Q: The target is the large ribosomal subunit protein bL21 from Similichlamydia: MDLAYAVARTGGKQYKFEPGHYVDVELLGAESGQTLELCDVLAIRENGGKLVLGSPFIPGAKVVVRVLGSVAGEKLIFFRYKRRKRCRRRLGHRQKYSRIEVLEIVRG

The starting binder is this nanobody, numbered sequentially along its chain: QVQLQESGGGLVQAGGSLRLSCAASGNIYYLILMGWYRQAPGKEREFVAAIDDDGYAAYADSVKGRFTISRDNAKNTVYLQMNSLKPEDTAVYYCASAGGFYWGQGTQVTVSS

Co-folded model of the target and the binder:
């Protein structure tokens, strides 16, 4: 029975991972093309509707991913409140993310 | 950051019902997997029920058929309907996210015989 998705935690955040899709996650410090295993799997949803849970992690479960690269997120605009003369200095900043392709979910 | 606030606990006689609510706020990355845990006096915390953001749920064997977890994503609120309560269901019930990484303060449920 195929697995529909896994819910896993990386960078302190939860994400859904569906095989054959990509996810933008907190920057992983990995190179483009690198394959990684995400081991902090909280839940796996099976095709057919069953939700399998960890305590808090499912032992032996992994999400195998390939790093596609880094991507820039939405530009963050920071204004210096309190009417400073140079309110636009160095205010633009883009949050970076790792784009990872979901290769498979290993049940453990 | 996530904030969880439970309500709906209280004293009930065996065979009775209660509905717990958990109002959640925070980034969506903390709200995908939500659930309920409980801790009885002198026992370790135990899993009760969990639900993902698509409404798929799982239950501890001890509560299957008696408890129902549900959620209203528009309100970021998770519910636990508890029917056919037994004295062994007496515990502090905690709303949790991410499989128990974030917890509320808990709400007391006491089932008298």
């Amino acid at each position: 029975m195929d697995l529909a998705y896994a819910v896993a935690r990386t960078g302190g955040k939860q994400y859904k991972f569906e095989p054959g899709h990509y996810v933008d996650v907190e920057l992983l410090g990995a190179e483009s093309g690198q394959t990684l295993e995400l081991c902090d799997v909280l839940a796996i949803r099976e095709n057919g509707g069953k939700l399998v849970l960890g305590s808090p992690f499912i032992p032996g479960a992994k999400v195998v991913v390939r790093v596609l690269g880094s991507v820039a997120g939405e530009k963050l605009i920071f204004f210096r409140y309190k009417r400073r003369k140079r309110c636009r200095r160095r205010l633009g900043h883009r949050q970076k993310y790792s784009r990872i392709e979901v290769l498979e979910i290993v049940r453990g | 950051q996530v904030q969880l606030q439970e309500s709906g606990g209280g004293l009930v006689q065996a065979g009775g019902s209660l509905r717990l609510s958990c109002a959640a706020s925070g980034n969506i990355y903390y709200l995908i997997l939500m659930g309920w845990y409980r801790q009885a006096p002198g026992k370790e915390r135990e899993f009760v029920a969990a639900i993902d953001d698509d409404g798929y749920a799982a239950y501890a064997d001890s509560v299957k058929g008696r408890f129902t977890i549900s959620r209203d994503n528009a309100k970021n609120t998770v519910y636990l309907q508890m029917n056919s309560l037994k004295p062994e269901d007496t515990a502090v019930y905690y709303c949790a996210s991410a499989g128990g990484f974030y917890w509320g303060q808990g709400t007391q449920v006491t089932v008298s015989s």

How does it sit?

A: Every complex here is modeled, so structures and outcomes are predictions, not measurements. The binder's CDR1 lies along target residues Lys13 to Lys16. Its Leu33, Phe47, Ala50 and Ala58 gather around target Leu53, while its Asp53 and Asp54 form salt bridges with target Lys16. From here on, replaced residues are the binder's, and those they touch are the target's.

Q: Take isoleucine in place of Tyr29, leucine in place of Ile32 and leucine in place of Ala98. Tyr29 lies against Lys13 and Tyr15, Ile32 against Val7 and Gln14 through Lys16, and Ala98 against Gln14. Is this a weaker or stronger partner?

A: Weaker, the prediction says. Leu98 reaches Leu53, but Ile29 loses Tyr15 and a backbone hydrogen bond to Gln14, and Leu32 loses Val7 and Lys16. Thinner CDR1 contact may be responsible. The starting design remains the working design.

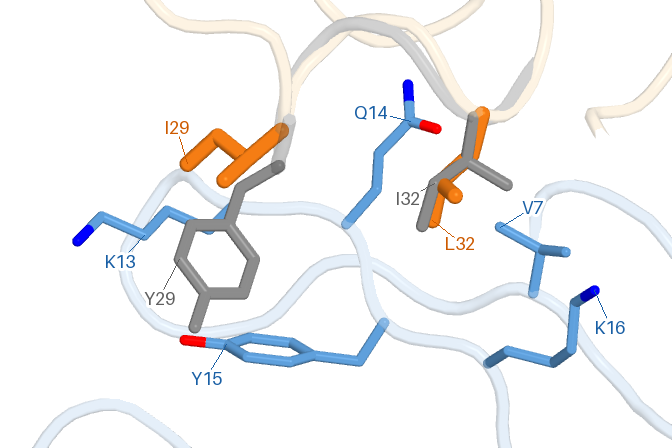
Leu32 and Ile29 near target Lys13 to Lys16, with old side chains gray, new ones orange and target residues blue. Only one of the repeated predictions is pictured each time, with dashes for its possible hydrogen bonds; the text counts only contacts that most of the models share.

Q: Consider valine in place of Ile32, asparagine in place of Tyr56 and proline in place of Phe101. Ile32 covers Val7 and Gln14 through Lys16, Tyr56 meets Arg45 and Gly49, and Phe101 meets Arg9, Pro56 and Phe57. Do these render the binder less effective?

A: No, about equally effective in the model, so the working design stands. Asn56 hydrogen-bonds to Tyr5 and Arg45, perhaps offsetting the smaller reach of Val32 and Pro101.

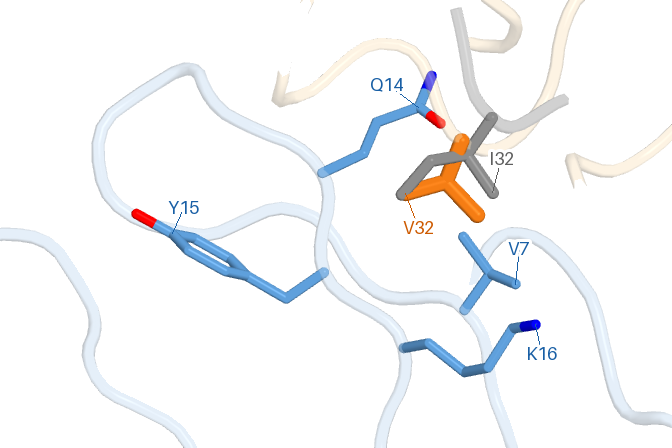
Valine in place of Ile32, near target Val7 and Gln14 to Lys16.

Q: What about asparagine in place of Leu33, leucine in place of Asp52 and glutamine in place of Tyr102? Leu33 contacts Leu53 and Gln14, Asp52 hydrogen-bonds to Tyr5, and Tyr102 grazes Arg9 and Gly12. Does this make a weaker binder?

A: Yes, far weaker by prediction, with no reliable placement. Putting a polar group at a greasy contact and removing a hydrogen-bonding one could both hurt.

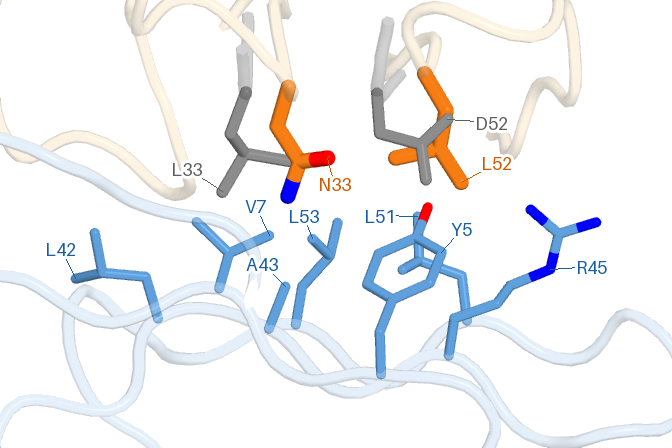
Asn33 and Leu52, near target Tyr5, Leu42 and Leu53.

Q: Next come glutamate in place of Asp54, which bonds to Tyr5 and Lys16, and threonine in place of Gly100, which has no lasting contact. Weaker or stronger?

A: Stronger, the model suggests, and this becomes the working design. Glu54 keeps the salt bridge and rests against Tyr5 and Lys16, while Thr100 meets Gln14. Either added surface could help.

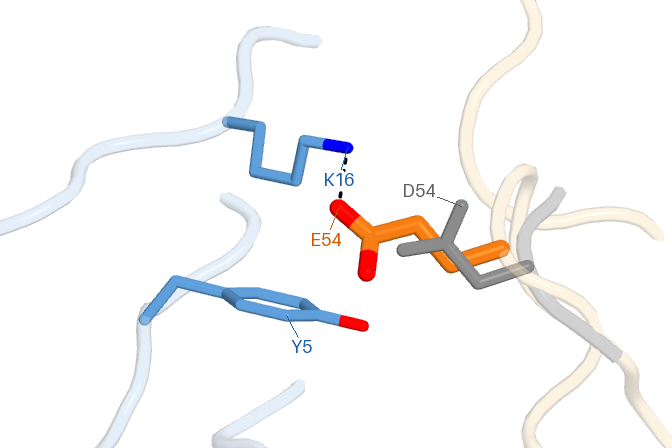
Glutamate in place of Asp54, beside target Tyr5 and Lys16.

Q: Take valine in place of Glu54, which pairs with Lys16, and alanine in place of Gly99, whose backbone bonds to Arg9. Is the binder less effective?

A: Yes, it is predicted to be much less effective and finds no dependable position. Valine cannot form the salt bridge, and alanine may crowd the loop.

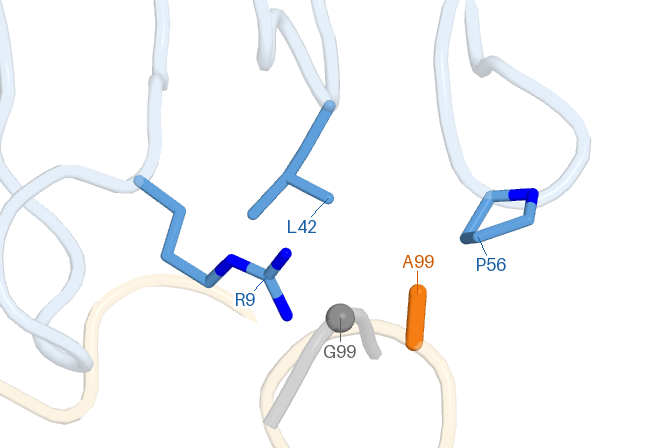
Alanine in place of Gly99, overlaid on the earlier pose near target Arg9, Leu42 and Pro56.

Q: Consider valine in place of Ala57, which brushes Leu51, and asparagine in place of Ala58, which touches Leu53. Do they weaken binding?

A: No, they are expected to strengthen it, and both enter the working design. Val57 still only brushes Leu51. Asn58 keeps Leu53 and adds a hydrogen bond to the Leu51 backbone, a plausible source of the gain.

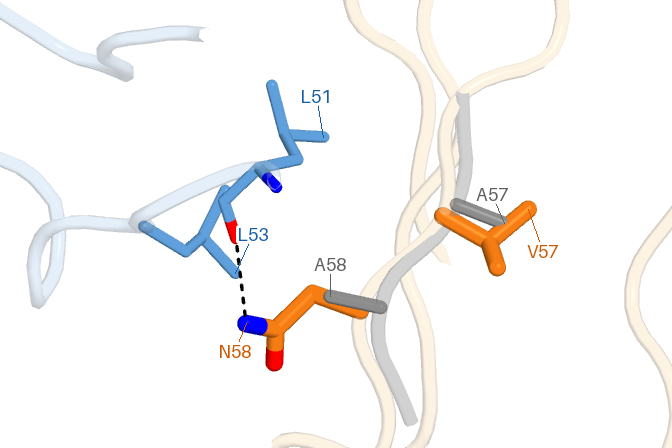
Asn58 and Val57, beside target Leu51 and Leu53.

Q: Now threonine in place of Tyr30, histidine in place of Ile32 and asparagine in place of Leu33. Tyr30 touches Lys13; Ile32 touches Val7, Gln14 and Tyr15; Leu33 touches Leu42 and Leu53. Weaker or stronger?

A: Far weaker in the prediction, with no convincing arrangement. These more polar side chains probably suit the hydrophobic surface poorly.

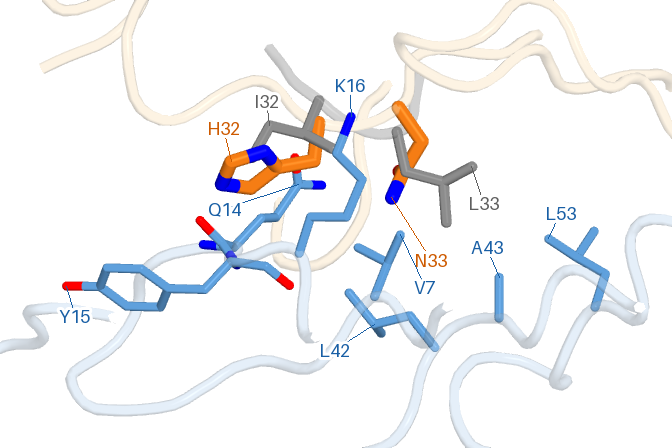
Asn33 and His32, overlaid on the earlier pose near target Val7, Tyr15, Leu42 and Leu53.

Q: Take leucine in place of Ile32, valine in place of Ala98 and glycine in place of Phe101. Ile32 meets Val7, Gln14 and Tyr15, Ala98's backbone bonds to Gln14, and Phe101 now has no persistent contact. Is the binder less effective?

A: No, more effective by prediction, and all three join the working design. Leu32 loses Val7, Val98 keeps the backbone bond, and Gly101 makes no lasting contact, so the contacts don't explain the gain. Leu32 also appeared in a weaker design, so its company may matter.

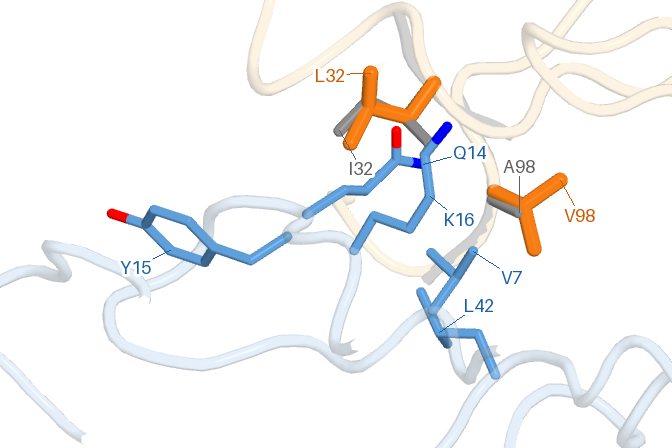
Leu32 and Val98, near target Val7, Gln14 and Tyr15.

Q: What about alanine in place of Leu33, which rests on Leu42 and Leu53, and glutamine in place of Asp53, which pairs with Lys16? Is binding weaker?

A: Yes, much weaker in the model, which cannot settle on a placement. Lost hydrophobic bulk and lost charge are both plausible causes.

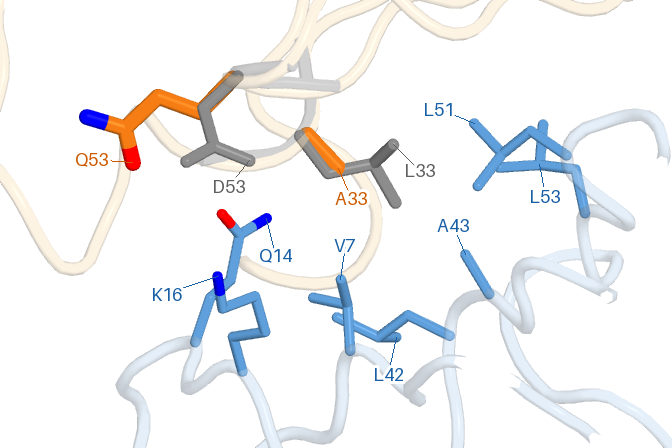
Ala33 and Gln53, near target Lys16, Leu42 and Leu53.

Q: At those same contacts, take phenylalanine in place of Leu33 and glutamate in place of Asp53. A weaker or stronger partner?

A: Far weaker, the prediction indicates. Phe33 adds Val7 and Ala43, but Glu53 only skims Lys16. The lost salt bridge or an awkward fit of the ring may outweigh the extra contact.

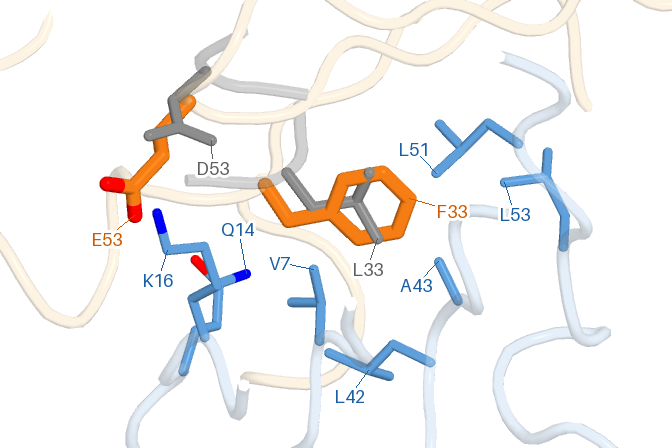
Phe33 and Glu53, near target Val7, Lys16, Leu42 and Leu53.

Q: Consider methionine in place of Leu32, tryptophan in place of Tyr56 and threonine in place of Gly99. Leu32 meets Gln14 and Tyr15, Tyr56 meets Arg45 and Gly49, and Gly99 bonds to Arg9. Is the binder less effective?

A: Yes, predicted effectiveness falls sharply. Trp56 adds Gly48, Thr99 adds Leu42, and salt bridges to Arg45 appear. But Met32 shifts to Lys16 and the binder's Tyr29 loses its hold, suggesting that CDR1 is displaced.

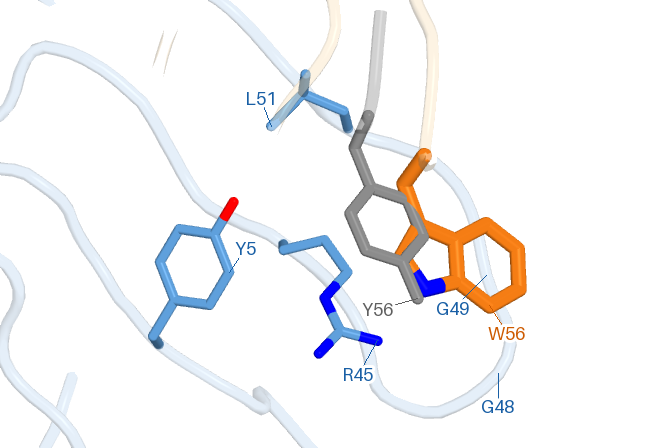
Tryptophan in place of Tyr56, near target Arg45, Gly48 and Gly49.

Q: Next are isoleucine in place of Leu33, against Leu42 and Leu53, and alanine in place of Tyr56, against Arg45 and Gly49. Do they make a weaker binder?

A: Yes, weaker as modeled. Ile33 trades both leucines for Val7, and Ala56 trades Gly49 for Leu51. Side-chain shape at binder position 33 may matter, though the missing tyrosine ring could too.

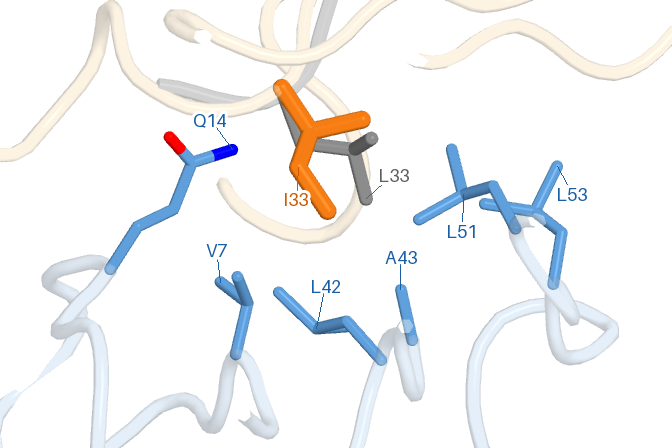
Isoleucine in place of Leu33, near target Val7, Leu42 and Leu53.

Q: Take alanine in place of Tyr29, phenylalanine in place of Leu33 and phenylalanine in place of Asn58. Tyr29 holds Lys13 through Tyr15, Leu33 meets Leu42 and Leu53, and Asn58 meets Leu51 and Leu53. Weaker or stronger?

A: Far weaker is the prediction, without a trustworthy pose. One ring leaves CDR1, while two new ones may crowd target Leu53.

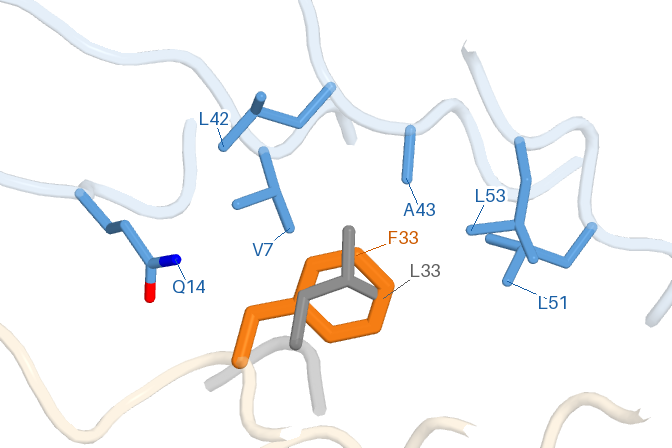
Phenylalanine in place of Leu33, near target Leu42 and Leu53.

Q: What about arginine in place of Ala50, glutamate in place of Asp53 and arginine in place of Asn58? Ala50 and Asn58 touch Leu53, Asn58 also bonds to Leu51, and Asp53 pairs with Lys16. Is the binder less effective?

A: Yes, far less, according to the model. Those contacts all survive and Arg50 adds a bond to the Gly54 backbone, so contacts don't explain it. Two bulky positive groups beside a leucine may be costly.

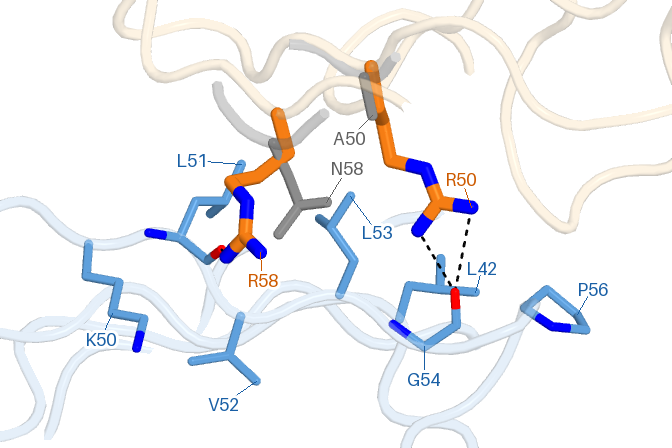
Arg58 and Arg50, along target Leu51 to Gly54.

Q: Consider serine in place of Leu32, against Gln14 and Tyr15, and glycine in place of Asp52, bonded to Tyr5. Does binding weaken?

A: Yes, it is predicted to weaken greatly, and the placement becomes uncertain. Serine offers little hydrophobic surface, and glycine has no side chain to reach Tyr5.

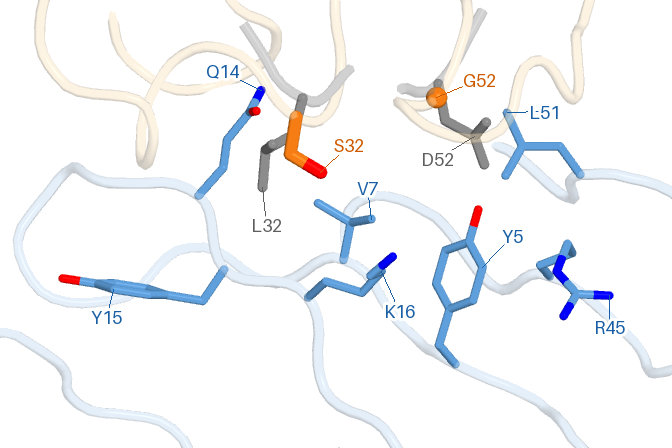
Ser32 and Gly52, near target Tyr5, Gln14 and Tyr15.

Q: Take tryptophan in place of Tyr29, against Lys13 and Tyr15, and phenylalanine in place of Tyr30, against Lys13. A weaker or stronger partner?

A: Apparently neither, in the prediction, so the working design stays. Both keep their contacts, suggesting that the rings matter more than the hydroxyls.

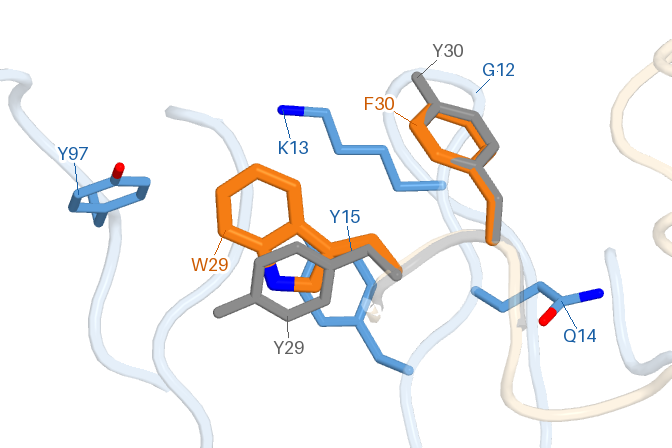
Trp29 and Phe30, near target Lys13 to Tyr15.

Q: Which design is best overall?

A: The working design, carrying Leu32, Glu54, Val57, Asn58, Val98, Thr100 and Gly101. It is predicted to bind far better than the start, with a confidently modeled interface: QVQLQESGGGLVQAGGSLRLSCAASGNIYYLLLMGWYRQAPGKEREFVAAIDDEGYVNYADSVKGRFTISRDNAKNTVYLQMNSLKPEDTAVYYCASVGTGYWGQGTQVTVSS

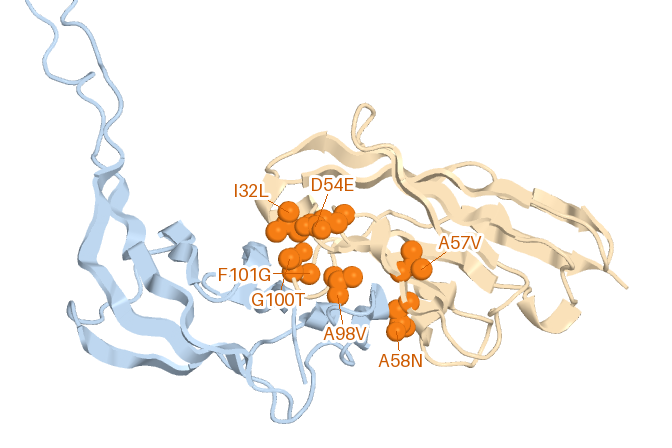
The final complex, with the target pale blue, the binder pale orange and changed side chains as orange spheres.

Q: What does this target want from a binder?

A: The predictions favor aromatics at binder positions 29 and 30 and an aliphatic residue at 32, along target Lys13 to Tyr15, with backbone bonds to Gln14. They favor binder Leu33 against target Leu42 and Leu53, flanked by small Ala50 and hydrogen-bonding Asn58. Binder Asp52 suits target Tyr5, and binder Asp53 and Glu54 suit target Lys16. In CDR3, they favor keeping Gly99 beside target Arg9, with Thr100 against target Gln14.

They disfavor polar residues at binder position 32, any tested departure from Leu33, loss of the acidic groups, and arginines around target Leu53. Since replacements always come in groups, these preferences are inferences, and extra contacts alone do not ensure better predicted binding.